User: The target is the bacterial small ribosomal subunit protein uS17.

Target sequence: MSERGFNRTIKGVVVSNKMDKTIVIRAERLVKHPVFHKYTRKHVKYMVHDEKNECKVGDTVIVMESRPLSRLKRWRMLRIVAKAE

Starting nanobody, numbered sequentially: QVQLVESGGGLVQPGGSLRLSCAASGFTSPIELMAWFRQAPGKEREGVSWLYPSDGYTTYVDSVKDRFTISRHNANNTVYLQMNMLKPEDTAIYYCAAIPESRLRPGVVVDYYWGQGTQVTVSS

A model of the two together, with the target as the first chain:
Amino acid sequence: MSERGFNRTIKGVVVSNKMDKTIVIRAERLVKHPVFHKYTRKHVKYMVHDEKNECKVGDTVIVMESRPLSRLKRWRMLRIVAKAE
Amino acid sequence: QVQLVESGGGLVQPGGSLRLSCAASGFTSPIELMAWFRQAPGKEREGVSWLYPSDGYTTYVDSVKDRFTISRHNANNTVYLQMNMLKPEDTAIYYCAAIPESRLRPGVVVDYYWGQGTQVTVSS
């Protein structure tokens, strides 16, 4: 088991930017069904720190895992890779 | 067989400079994201700088902004980290990392391919 720290990355879509320096993105996780022993896709939301308040709903972003910036924020903005029209 | 090989680490005095290099090979799709991470003694590995080869976009964590520059050689998938004004707190093992386009799909949490690391020591 490697000690990676906060190294993972998500490419996701902004679904909320109502809070100061905070966006919410939607992503997927593969969740193992306890009975059927197969994986299903579930949508999950992540709270992401947007220091510059630059994101809009519908933007596609890349974010990185980080030390908690608040009780619920464990992700921060790296880049907007596609803007909403 | 993906390989990332770092070089250029060493011992330097505070205020000095070092240039790290990373040679990437074995990728079968274009690299979407190249990065440098570091792990200081007793701490978790943390991101330092990122580069997007497609258009050259770069970003940095605040603690190294204006001191470190990430860049690449266009032909070789070689990435560099120029480190200026080094401080004792920059002492760490520095890792090259990359995510190919095929791995970074929308909505999926992904991890990097990792190099072996190179030691940087800033003596005080």

Every structure and effect discussed here is a prediction, with no binding measurements behind it.

The first variant combines D55S, Y57F, T59D and Y112L. The binder's D55 forms a salt bridge with target R79, Y57 rests against that arginine, T59 grazes target L78, and Y112 hydrogen-bonds to target T9. What happens?

Expert: Predicted affinity is far lower, and no reliable pose emerges. Giving up both a salt bridge and a hydrogen bond may be costly, though the four mutations cannot be judged separately. The starting design remains the reference.

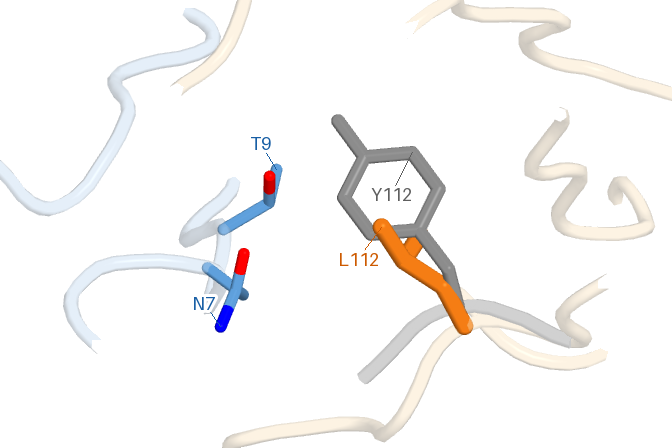
Y112L, overlaid on the reference pose near target N7 and T9, with the old side chain gray, the new one orange and target residues blue. Dashes in these pictures mark polar contacts in a single prediction; the text goes by what most predictions agree on, which may be fewer bonds.

User: What about V110Y? This CDR3 valine lies against target T9, and their backbones share a hydrogen bond.

Expert: It is predicted to bind worse and is dropped. Its placement is uncertain, but a large ring may be hard to fit where the two backbones run so close.

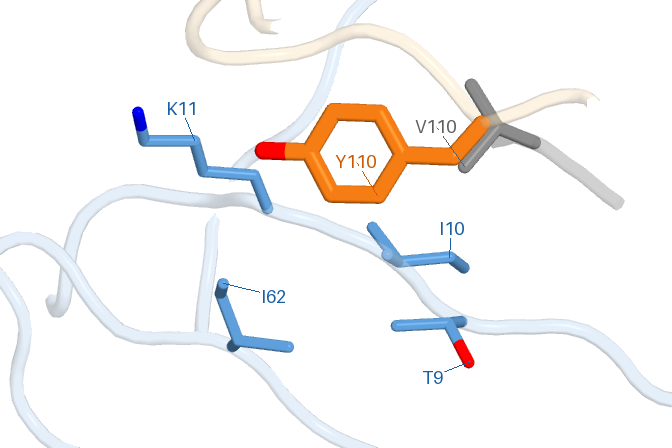
V110Y with target T9, I10, K11 and I62.

User: And G107T? The glycine makes backbone hydrogen bonds with target K11 and E28.

Expert: Computed binding goes down, so the reference stays. There is no dependable pose to inspect. Threonine branches right beside the backbone, which may disfavor the shape those bonds require.

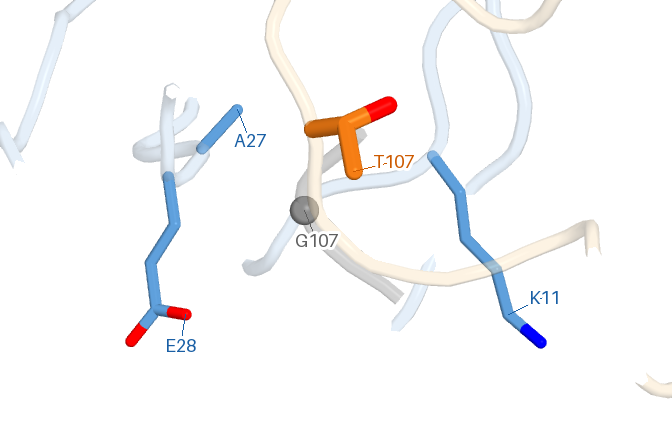
G107T with target K11, A27 and E28.

User: How does L104F fare? The leucine, also in CDR3, rests on target K11.

Expert: L104F is predicted to be advantageous and becomes the reference. The phenylalanine keeps K11 and also reaches target I10 and I62. Covering those hydrophobic side chains probably outweighs two losses at target T9: the packing of binder V110 and the hydrogen bond from binder Y112.

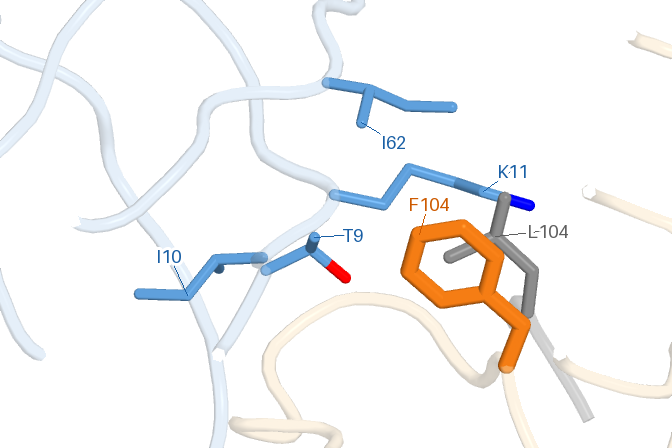
L104F with target T9, I10, K11 and I62.

User: Now take Y57W, R105E, P106L and G107N together. Y57 in CDR2 leans on target R79, R105 has no lasting contact, P106 skims target K11, and G107 now has a backbone bond to K11 alone.

Expert: This variant comes out ahead in the prediction, and all four mutations carry forward. W57 spans target L78 and R79, L106 covers target K11, G12 and V13, and E105 only brushes K11. N107 makes backbone bonds to target K11 and E28 and rests on A27. Elsewhere, binder V110 regains target T9, while binder Y52 and T59 leave target I62 and L78, respectively.

The broader nonpolar coverage plausibly helps, though no single mutation can take the credit. Asparagine adopts glycine-like backbone shapes more readily than threonine does, which could explain their different showings at 107.

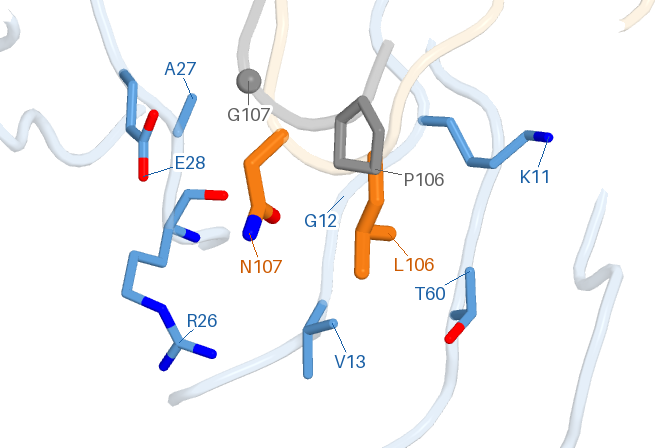
G107N and P106L with target K11, G12, V13, R26, A27, E28 and T60.

User: What do Y52L, S102G and V110T do? Y52 now touches target R79 and V81, S102 has no steady partner, and V110 has its packing and backbone bond with target T9.

Expert: Predicted affinity is higher, making this the new reference. L52 sits against target I62 and R79, G102 still has no regular contact, and T110 keeps the backbone bond without the packing. Binder T59 returns to target L78. Binder N107 trades its contact with target A27 for a hydrogen bond to the V13 backbone, and binder V109 gains a backbone bond to target E28. CDR3 may be settling more closely against the target's strands, but which mutation drives this is unresolved.

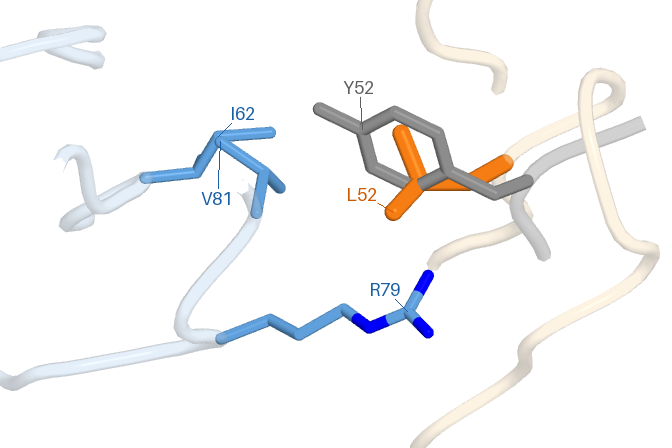
Y52L with target I62, R79 and V81.

User: Consider L52M, F104Y and L106E. L52 touches target I62 and R79. F104 lies across target T9, I10, K11 and I62, with a backbone hydrogen bond to K11, and L106 covers target K11 through V13.

Expert: The variant comes out behind in the prediction and is set aside. M52 swaps target I62 for V81, Y104 keeps the ring's packing and hydrogen-bonds to target T9, and E106 finds no stable partner. The bonds from binder 104 and N107 to target K11 disappear, as do N107's bond to V13 and binder T59's contact with target L78.

New contacts form, including a salt bridge from binder E44 to target R67, but apparently do not compensate. Replacing the hydrophobic L106 with a charge may loosen the loop.

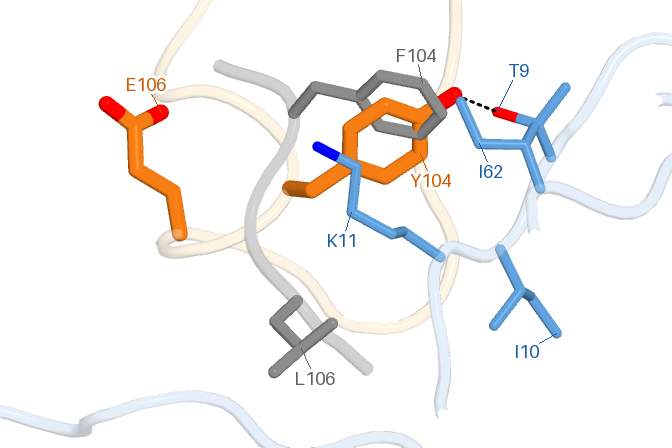
F104Y and L106E with target T9, I10, K11 and I62, the reference binder overlaid on the new pose.

User: How about W50I, V108W and Y112K? W50 in CDR2 lies on target M64 and L78, V108 lightly touches target T9 through K11, A27 and E28, and Y112 rests on target N7 and T9.

Expert: The combination is predicted to be very damaging, and the reference holds. No trustworthy pose results. Isoleucine may cover the hydrophobic patch less fully, tryptophan may crowd position 108, and lysine adds positive charge against an already basic target.

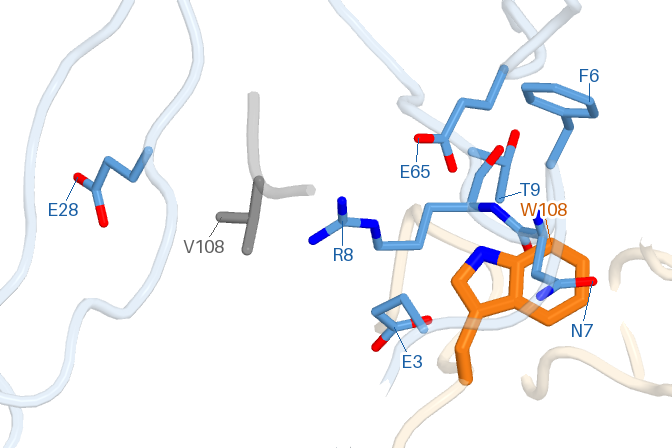
V108W, overlaid on the reference pose, with target E3, F6, N7, R8, T9, E28 and E65.

User: Suppose the mutations are L33I, F104Y, L106M and Y112D. L33 in CDR1 just reaches target T9, F104 and L106 flank target K11, and Y112 lies on target N7 and T9.

Expert: Computed binding goes down sharply, so none is kept. Without a credible pose the cause is unclear, although aspartate would offer little of the flat surface that Y112 provides.

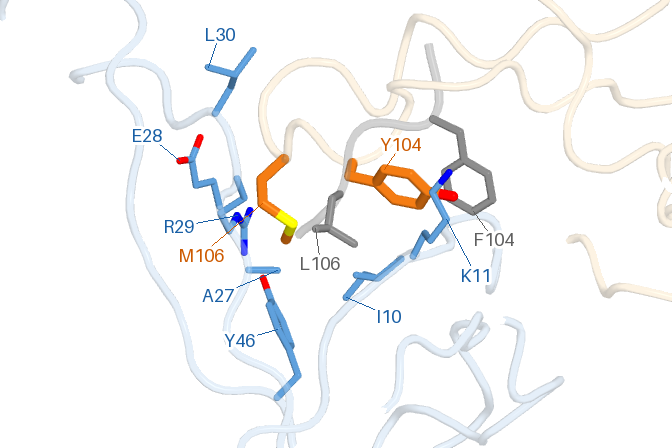
F104Y and L106M, overlaid on the reference pose, with target I10, K11, A27, E28, R29, L30 and Y46.

User: What of F104W, L106I, V108Y and D111Y, all in CDR3? F104 covers target T9 through K11 and I62, L106 covers target K11 through V13, V108 makes only glancing contacts, and D111 lies against target R8.

Expert: This variant is predicted to bind much worse and is discarded. Its position on the target is uncertain. Three larger aromatic side chains may overfill the loop, and D111Y removes a negative charge beside an arginine.

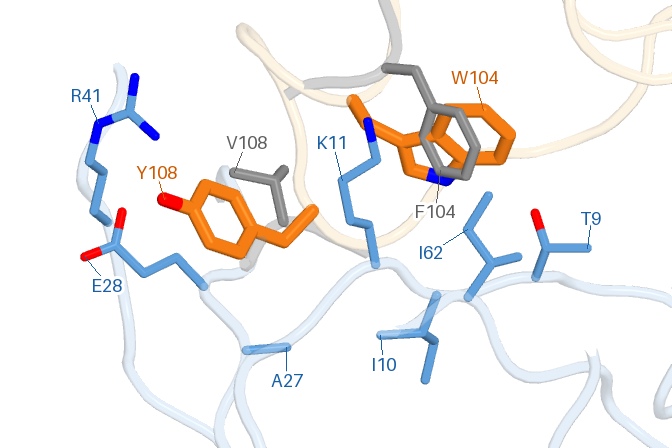
F104W and V108Y with target T9, I10, K11, A27, E28, R41 and I62.

User: And D55E, L106I, V109I and Y112L? D55 pairs with target R79, L106 covers target K11 through V13, and Y112 touches target N7 and T9. V109 nestles among target R8, I10, R29 and Y46, with a backbone bond to E28.

Expert: Predicted affinity is much lower, leaving the reference unchanged. These mutations are mostly conservative, so exact length and branching may matter, but no reliable contacts are available to explain the drop.

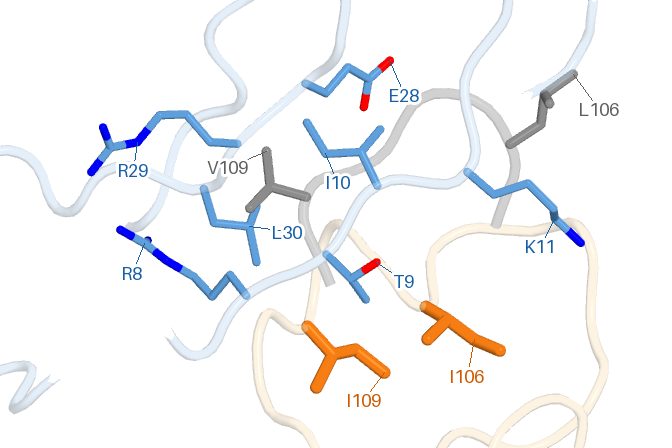
V109I and L106I, overlaid on the reference pose, with target R8, T9, I10, K11, E28, R29 and L30.

User: What follows from D55V, V109T and T110V? D55 has its salt bridge to target R79, V109 sits by target I10 and Y46, and T110 bonds to the backbone of target T9.

Expert: They come out far behind in the prediction, with no clear pose, and are not retained. Valine at 110 is compatible with earlier references, so suspicion falls more on removing the charge at 55 or placing a hydroxyl in the largely nonpolar site of 109.

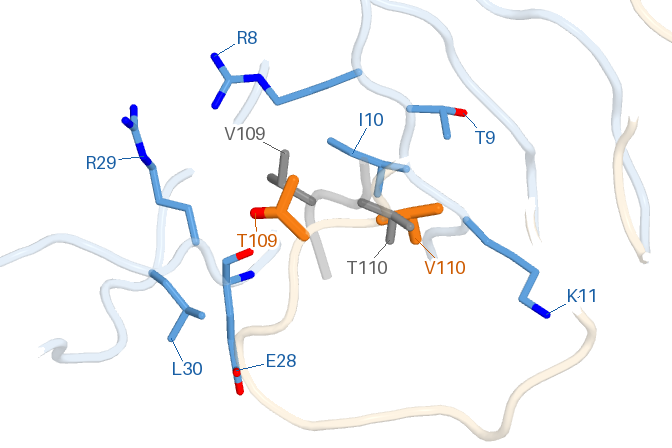
V109T and T110V, overlaid on the reference pose, with target R8, T9, I10, K11, E28, R29 and L30.

User: Take L33R, T59F and T110A. L33 grazes target T9, T59 rests on target L78, and T110 has its backbone bond to T9.

Expert: Computed binding falls steeply, and the reference stands. With the pose unresolved, the reasons are guesses: arginine may be repelled by the basic target, phenylalanine may crowd L78, and alanine favors an extended backbone less than threonine does.

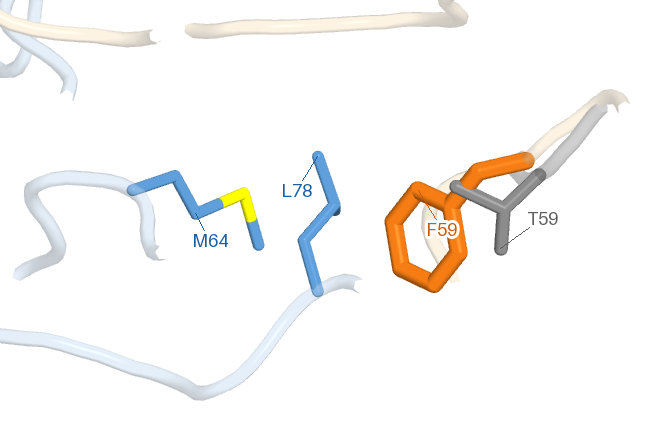
T59F, overlaid on the reference pose, with target M64 and L78.

User: What about F104R, V108G and V109I? F104 reaches target I10, K11 and I62, V108 skims the nearby strands, and V109 fits among target R8, I10, R29 and Y46.

Expert: The set is predicted to be highly damaging and is left behind. It yields no convincing pose. Arginine would put a positive charge beside target K11 and two isoleucines, while glycine could make the loop too flexible.

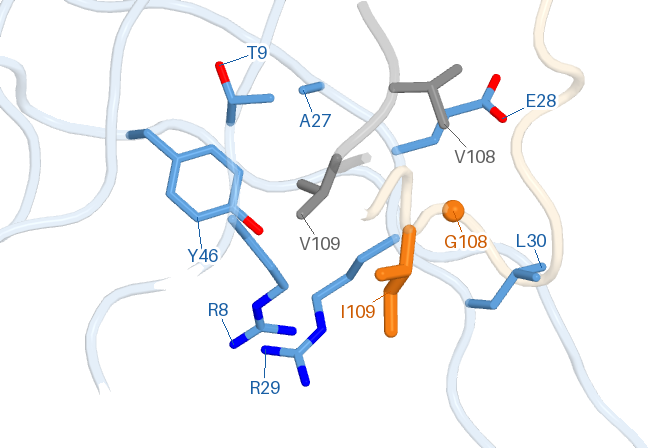
V109I and V108G, overlaid on the reference pose, with target R8, T9, A27, E28, R29, L30 and Y46.

User: How does T110Y do alone? The threonine's contact is its backbone bond with target T9.

Expert: It is predicted to bind far worse, so threonine stays. The pose is again uncertain. Tyrosine loses as a single mutation against both valine and threonine, suggesting that this position needs a compact side chain.

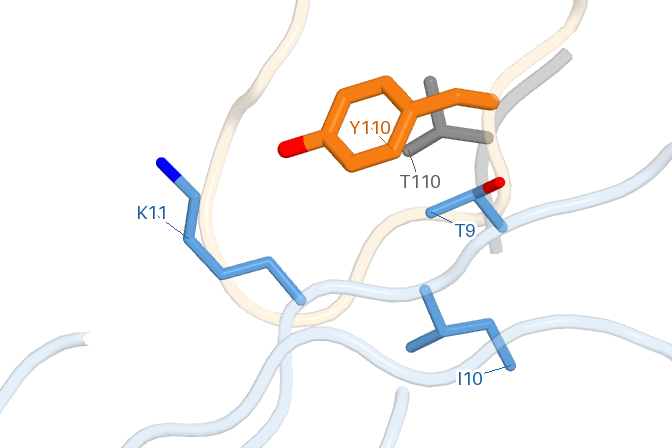
T110Y with target T9, I10 and K11.

User: And W50I, W57R, L106M and D111P? W50 covers target M64 and L78, W57 covers target L78 and R79, L106 lies along target K11 through V13, and D111 touches target R8.

Expert: Predicted affinity is far lower, with no dependable pose, and the reference is kept. Losing both tryptophans probably strips packing from target L78. Arginine could also repel target R79, and proline could distort CDR3.

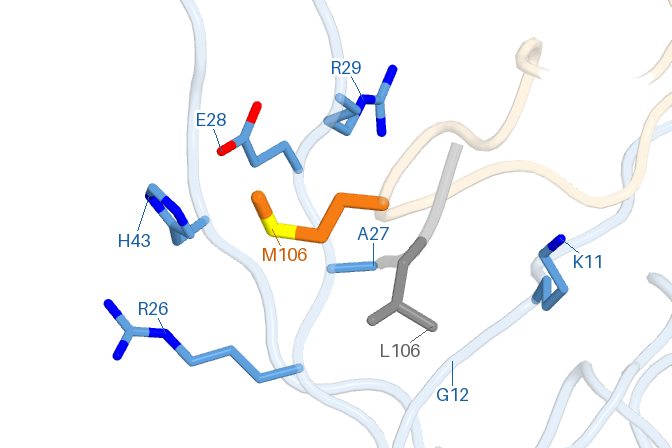
L106M, overlaid on the reference pose, with target K11, G12, R26, A27, E28, R29 and H43.

User: Which design is best overall, and what does this target want?

Expert: The best carries Y52L, Y57W, S102G, L104F, R105E, P106L, G107N and V110T. It is predicted to bind far better than the starting nanobody, and its interface is modelled with confidence.

Its sequence is: QVQLVESGGGLVQPGGSLRLSCAASGFTSPIELMAWFRQAPGKEREGVSWLLPSDGWTTYVDSVKDRFTISRHNANNTVYLQMNMLKPEDTAIYYCAAIPEGRFELNVVTDYYWGQGTQVTVSS

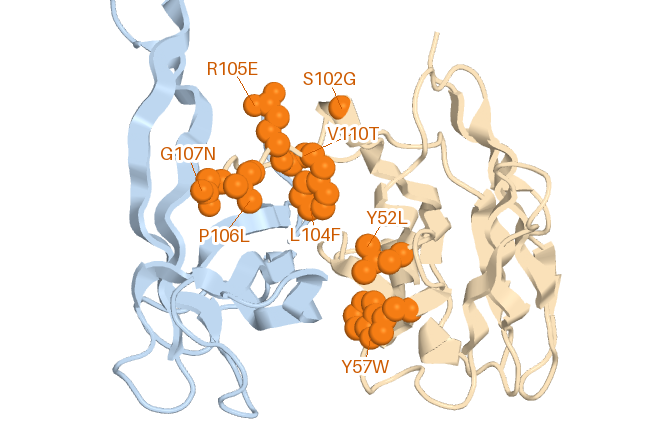
The whole final complex, with the target pale blue, the binder pale orange and side chains that differ from the start as orange spheres.

The predictions favor a CDR3 that pairs its backbone with the target's strands, through binder N107, V109 and T110 to target K11, E28 and T9. The clearest side-chain preferences are phenylalanine over leucine at binder 104, reaching target I10 and I62, and a compact residue at 110. The best design also has hydrophobic leucine at 106 over target K11 through V13, and valine at 109 beside target I10 and Y46.

In CDR2, the favored arrangement places nonpolar W50, L52 and W57 over target I62, M64, L78 and the stalk of R79. The binder's acidic D55 and E32 pair with target R79 and K11, while its F37, Y112 and W114 rest on target N7.

The predictions argue directly against tyrosine at binder 110 and threonine at 107. More tentatively, since the evidence comes from combined mutations, they disfavor bulky rings at 108, charge at 104 or 106, added positive charge facing this basic target, and removal of W50, D55 or Y112.